# Editing a nanobody against a DUF177 domain-containing protein

The target is a DUF177 domain-containing protein from Eubacteriales: MTGCIELIEIDVSRLKNNSGEIKKLNIAVDMPPVLSEVEKIEFDGPVKLDLVLTNVNNTIVVEGDISAKLRLACGNCLDSFTFPVQAEFSETYYNEGREGIEPGEFYTPYNGDKLDLTPEVIKSIFVALPMRVVCRQDCKGLCPTCGRNRNRENCDCAPETIDPRLEMLKKLLPKD

The starting nanobody, numbered sequentially rather than by an antibody scheme: EVQLVESGGGLVQAGGSLRLSCVASGIDVSNDLLAWYRQPPGNERDWVATIWGPRINYADSVKGRFTVSRDNAKNTLYLQMNSLEPEDTATYYCWDFEYDIWGQGTLVTVSS

In silico complex, binder last:
């Protein structure tokens, strides 16, 4: 996913230069959809961030919580629904432009006075999703024959009485 | 130029072990969110495991039997599969979140 826009940039000019300093964030950000072959993530309202940024040994440790509402398709019935997500955020950022101790194994690089949290916020939300998202626990799903949502409609499809190829042929025959 | 290439699949008897590799090009496996998926014959692709930094998560069906690891020097993701069952028969794919790409897959067949 090549991002087109930077959404969550934080000015860390003061923080990065003051060891032990803390910056608290309580912000809400509108985010565009994140589309992939695995999952479509559409946001239903802003993403809320409750984060604490701390300068620790010339790194910026960012910890806190992400709250979002996602517009998802049910894994059973494919209906669109709103799924609330609470995700933990925990990342350590290091400034590539500074000399010193080699960064830790999982530190994320940044440069300059701005810290872009967008990729890690998106990934934090993605890993917080259940691997199979359903609209409700007792979702009946779709009829495999007619595609009706069995949660809203009854279906009396009987596959052995209808041949799909015969139905297609009837539609192609002229009535003149 | 971003690419993932899986290997290490083959035929194995139930109870056996196999290690799959996913070699990445143009992708940094140390910090990317990567995942293993599998597609049993005639079925949909199923999630197996996800790795992102120190975070590793497994599907319940493989927890305790499969282990994800990586070798940053070789830019390679591994899937160690132990105590294999016939139900583990599938084509296994690695997937990268950042680039939204799949490898070509490697077939694992578990015979009884």

All structures and binding effects described here are computed, not measured.

(1) The first candidate makes the edit p.Gly53Ala in CDR2 of the starting nanobody, our template until something outranks it. Gly53 only grazes target Phe106. The edit is expected to reduce affinity sharply, and it leaves no reliable pose to inspect. With so little contact to lose, the cost may lie in the loop, since glycine allows backbone angles that other residues resist.

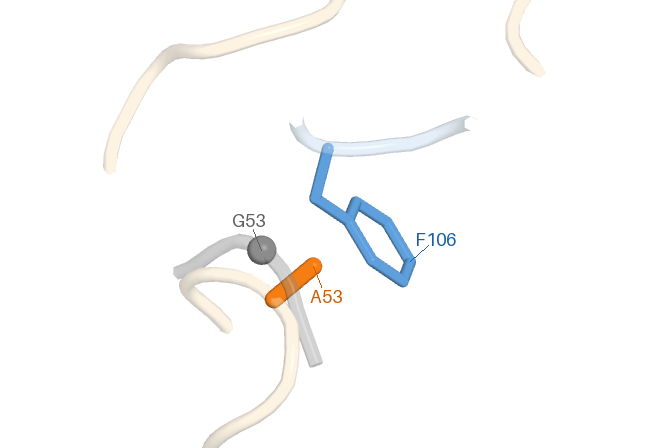
The edit p.Gly53Ala beside target Phe106, with the old residue in gray, the new one in orange and the target in blue. These views use one predicted model apiece and draw its polar contacts as dashes; the text counts only contacts that most of the models share.

(2) Here p.Gly53Ala is paired with p.Tyr99Arg in CDR3. Gly53 brushes target Phe106, while Tyr99 has no lasting partner. This candidate is predicted to bind far worse than the template and cannot be placed with confidence. The alanine alone could account for that, so we learn little about the arginine.

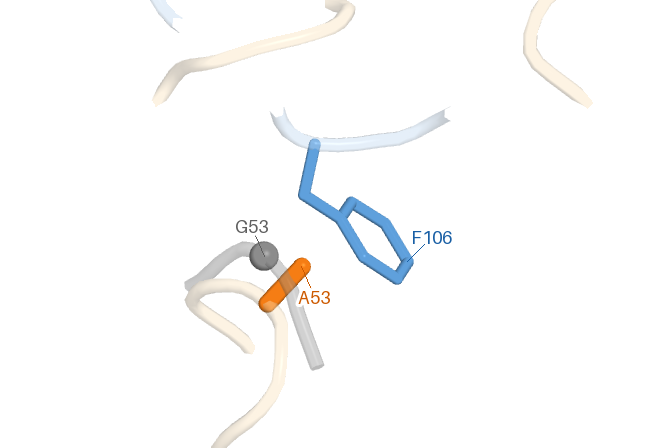
The p.Gly53Ala edit of this pair, overlaid on the template's pose near target Phe106.

(3) Two CDR3 edits come together, p.Glu98Leu and p.Tyr99Trp. Glu98 lies against target Lys123, forms a salt bridge with it and shares a backbone hydrogen bond with target Met1; Tyr99 makes no steady contact. By the score, the pair is greatly inferior. No dependable pose emerges. Losing the charge opposite Lys123 is a plausible cause, although the two edits cannot be separated.

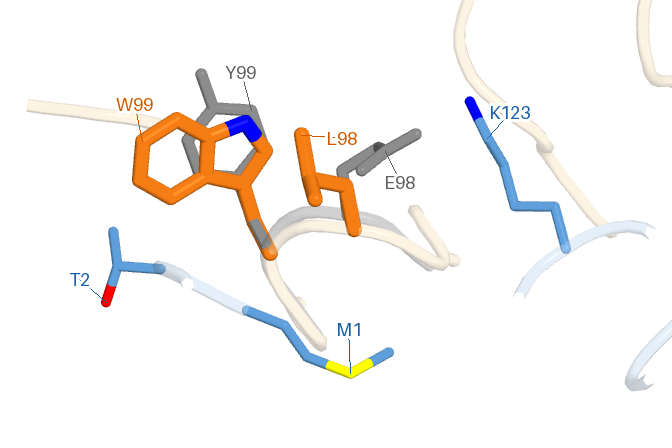
The edits p.Glu98Leu and p.Tyr99Trp on the template's pose, with target Met1, Thr2 and Lys123.

(4) The edit p.Glu98Asp shortens that same partner of target Met1 and Lys123 by one methylene. It is expected to enhance affinity, and the candidate becomes the template. Asp98 keeps the packing and salt bridge with Lys123 but gives up the bond to Met1. Elsewhere, binder Asn31 gains a backbone hydrogen bond to Lys123, while binder Leu33 and Asp100 lose their packing against target Val127 and Glu37, respectively. The shorter acid may let the loops settle more favorably around the lysine.

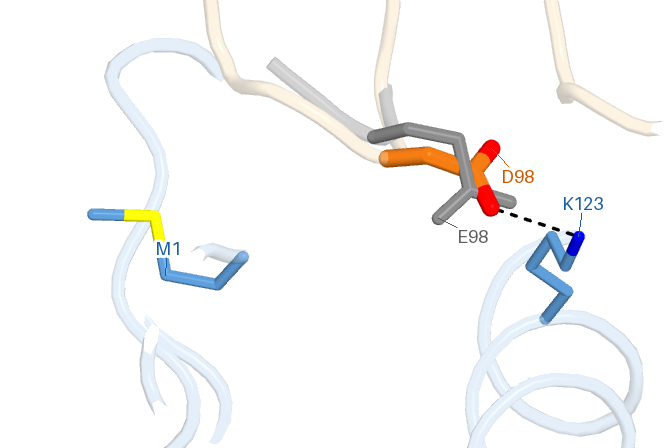
The edit p.Glu98Asp with target Met1 and Lys123.

(5) On the Asp98 template, p.Arg55Asn replaces a CDR2 arginine that forms a salt bridge with target Glu91 and a hydrogen bond to the backbone of target Ser90. Predicted binding is much worse, and the placement is uncertain. Asparagine is neutral and probably too short to reach both partners.

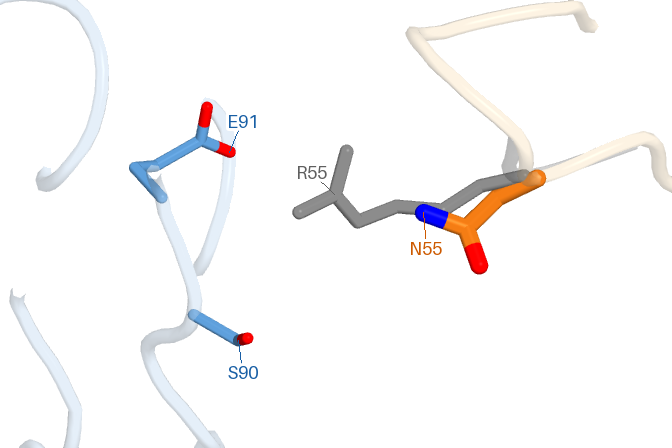
The edit p.Arg55Asn on the template's pose, with target Ser90 and Glu91.

(6) With p.Asp98Tyr, an aromatic ring replaces the CDR3 acid paired with target Lys123. A large reduction in affinity is expected. There is no trustworthy pose, but tyrosine cannot supply the salt bridge, and its bulk may add to the penalty.

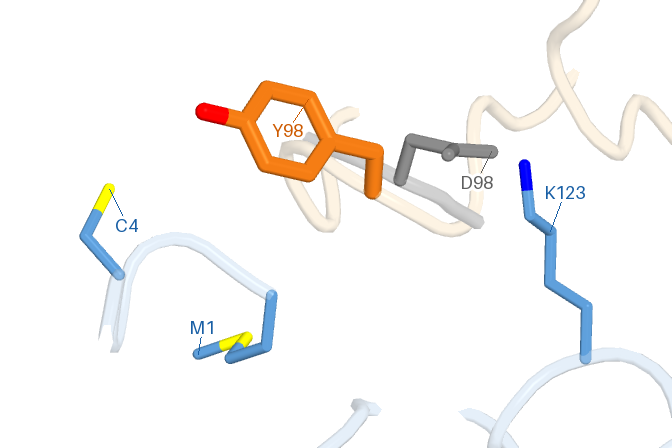
The edit p.Asp98Tyr on the template's pose, with target Met1, Cys4 and Lys123.

(7) This candidate combines p.Gly53Met in CDR2 with p.Asp100Thr in CDR3. Gly53 skims target Phe106; Asp100 rests against target Ser36 and hydrogen-bonds to the backbone of target Glu37. The combination is far inferior by the score. Met53 does pack against Phe106, but Thr100 loses the hydrogen bond and scarcely reaches Ser36, and binder Arg55 loses its bond to target Ser90. The new packing apparently fails to repay these losses, though neither edit can be singled out.

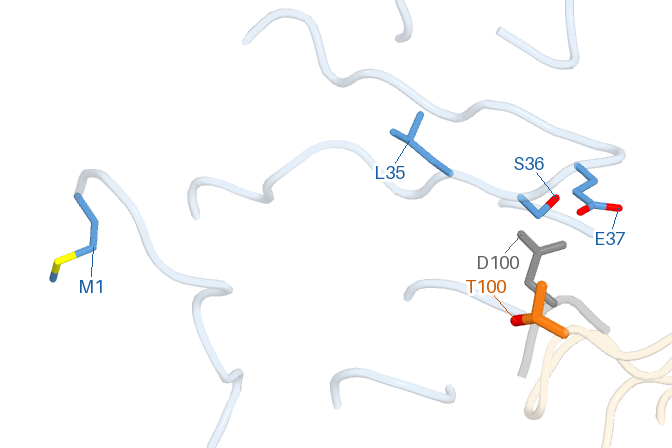
The edit p.Asp100Thr with target Met1, Leu35, Ser36 and Glu37.

(8) The edit p.Asp98Ser puts a small hydroxyl where the CDR3 carboxylate meets target Lys123. The candidate is predicted to bind much worse. Ser98 still hydrogen-bonds to the lysine, and binder Asp32 picks up a salt bridge to it as binder Asn31 loses its bond. Binder Asp100 also regains packing against target Glu37. Since none of this compensates, the negative charge seems to matter specifically at position 98.

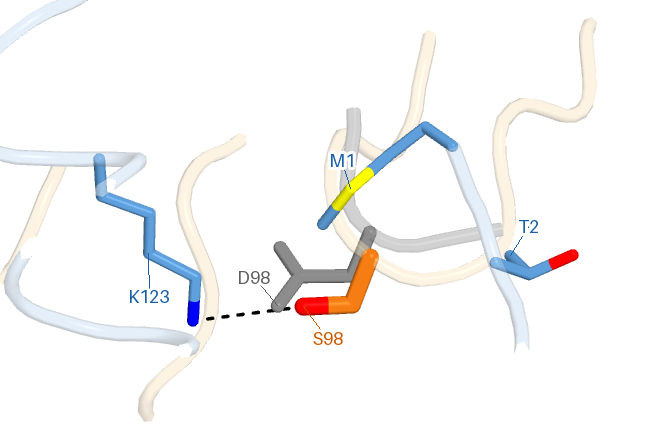
The edit p.Asp98Ser with target Met1, Thr2 and Lys123.

(9) Next door in CDR3, p.Phe97Ile changes a ring that lies against the target's helical residues Ile122, Lys123 and Phe126. This is expected to reduce affinity greatly, and the model finds no convincing arrangement. Isoleucine is also hydrophobic, which suggests that the reach and flat face of the ring are what count.

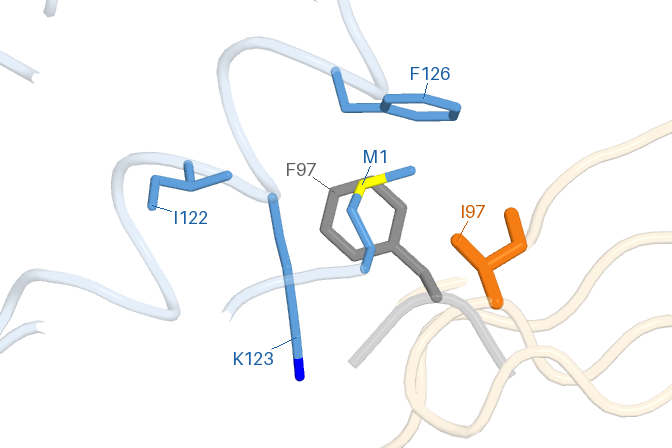
The edit p.Phe97Ile with target Met1, Ile122, Lys123 and Phe126.

(10) Back in CDR2, p.Gly53Ser adds a small polar side chain where glycine just reaches target Phe106. By the score it is markedly inferior. Yet Ser53 packs against Phe106, and binder Phe97 gains contact with target Met1. The contacts do not explain the result; a backbone preference for glycine remains possible.

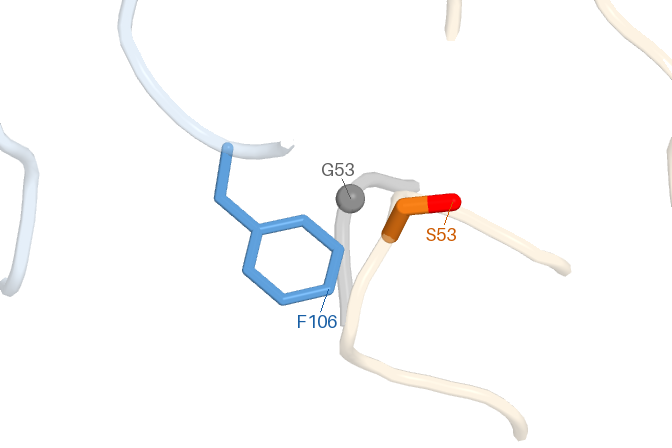
The edit p.Gly53Ser with target Phe106.

(11) In CDR1, p.Leu33Gln alters a leucine nestled against target Lys123 and Phe126. Binding is predicted to be far worse, with no well-defined pose. A polar amide is probably a poor match for the phenyl ring and the aliphatic stem of the lysine.

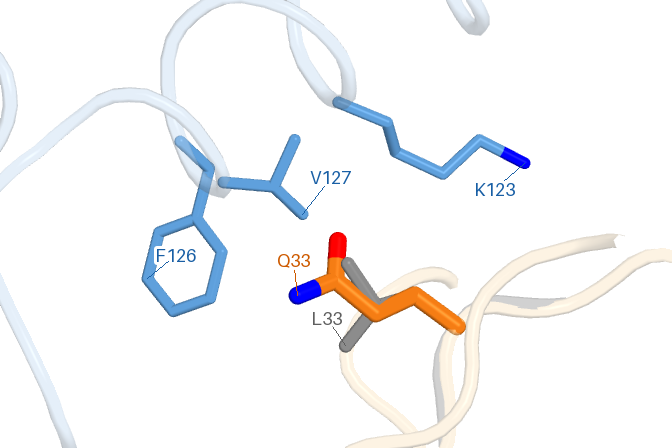
The edit p.Leu33Gln on the template's pose, with target Lys123, Phe126 and Val127.

(12) The edits p.Trp52Phe and p.Arg55Asn both fall in CDR2. Trp52 spans target Glu91, Glu120, Lys123, Ser124 and Val127, while Arg55 holds target Ser90 and Glu91. The score makes this candidate far inferior to the template, and its position on the target is unresolved. Because p.Arg55Asn is already costly alone, we cannot tell whether phenylalanine would serve at position 52.

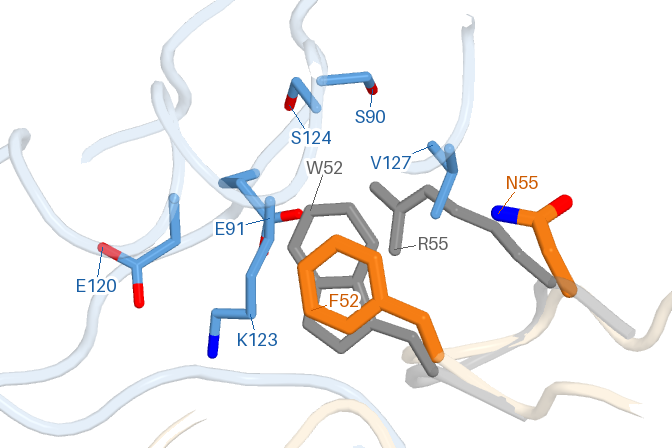
The edits p.Trp52Phe and p.Arg55Asn on the template's pose, with target Ser90, Glu91, Glu120, Lys123, Ser124 and Val127.

(13) The single edit p.Trp52Glu exchanges that indole, which bridges the target's helix and strand residue Glu91, for an acid. Affinity is expected to be greatly reduced. No pose is reliable, but glutamate presumably covers much less surface and may be repelled by target Glu91 and Glu120.

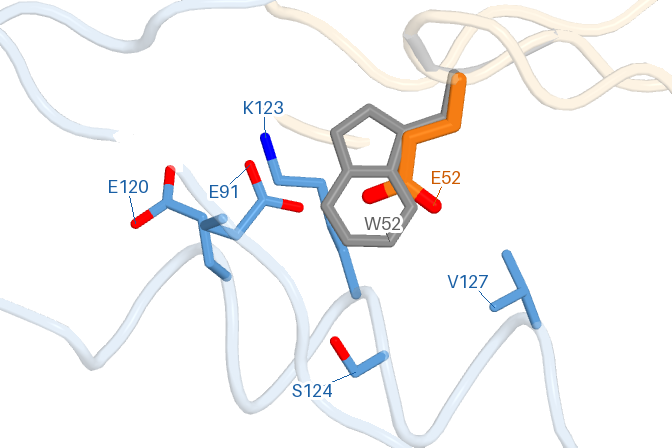
The edit p.Trp52Glu on the template's pose, with target Glu91, Glu120, Lys123, Ser124 and Val127.

(14) In CDR1, p.Ser30Arg comes with p.Asp32His. Ser30 has no stable contact, and Asp32 only brushes target Lys123. The candidate is predicted to bind better, so both edits join Asp98 in the template. Arg30 reaches a target loop, forming a salt bridge with Glu102, packing against Glu105 and Tyr107, and hydrogen-bonding to Tyr107. His32 makes no steady contact. A long cation suits this acidic loop and may explain the gain, but neither edit is tested alone.

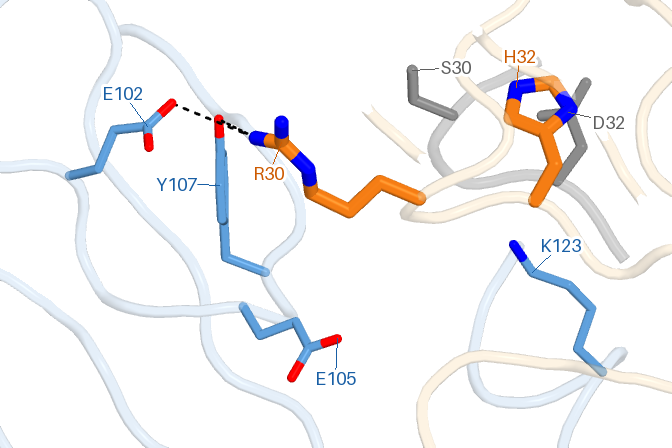
The edits p.Ser30Arg and p.Asp32His with target Glu102, Glu105, Tyr107 and Lys123.

(15) On this template, p.Gly53Lys places a long, basic side chain at the CDR2 glycine that grazes target Phe106. Predicted binding is essentially unchanged, and the template keeps its glycine. Lys53 packs against target Glu91 and Phe106, forms a salt bridge with Glu91 and hydrogen-bonds to target Thr108. Meanwhile, binder Arg30 lets go of target Tyr107, and binder Arg55 loses its bond to target Ser90. The new polar contacts may just offset those losses and any cost of replacing glycine, though the template also differs from those used for alanine, methionine and serine.

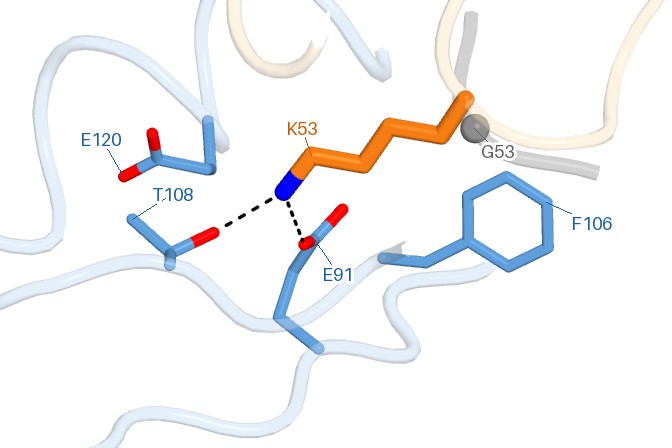
The edit p.Gly53Lys with target Glu91, Phe106, Thr108 and Glu120.

The best design overall carries p.Ser30Arg, p.Asp32His and p.Glu98Asp. Its interface is modelled with confidence, and it is predicted to bind far better than the starting nanobody.

Its sequence is: EVQLVESGGGLVQAGGSLRLSCVASGIDVRNHLLAWYRQPPGNERDWVATIWGPRINYADSVKGRFTVSRDNAKNTLYLQMNSLEPEDTATYYCWDFDYDIWGQGTLVTVSS

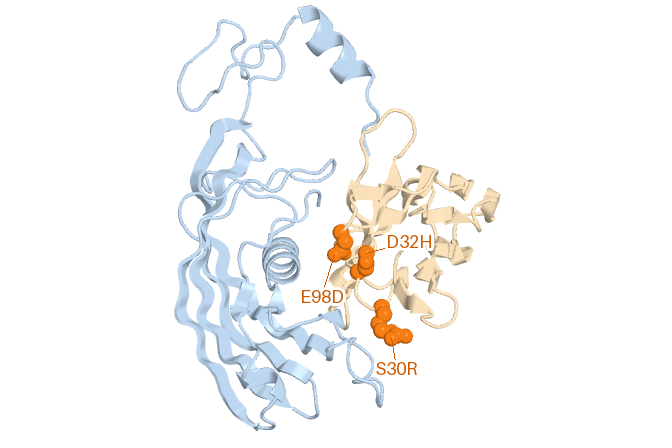
The whole final complex, with the target in pale blue, the binder in pale orange and the side chains that differ from the start as orange spheres.

The predictions favor a binder that surrounds target Lys123 and the neighboring helix surface with hydrophobic side chains: leucine at 33, tryptophan at 52 and phenylalanine at 97. Around this core they favor complementary charges, with an acid at 98 for Lys123, preferably aspartate, and arginine at 55 for target Glu91. Arginine at 30, introduced together with histidine at 32, extends the interface to target Glu102.

Binder Asp100 holds target Ser36 and Glu37, though its contribution is never isolated. Binder Tyr37, Trp95 and Trp102 gather around target Val38, while binder Trp47 and Pro54 meet target Met131 and Phe106, respectively; these five go untested.

The predictions argue against neutral residues at 98, a short neutral one at 55, a polar one at 33, an acid at 52 and loss of the ring at 97. At 53 they favor keeping glycine, which only lysine matches among the replacements tried; added packing against target Phe106 is not enough by itself.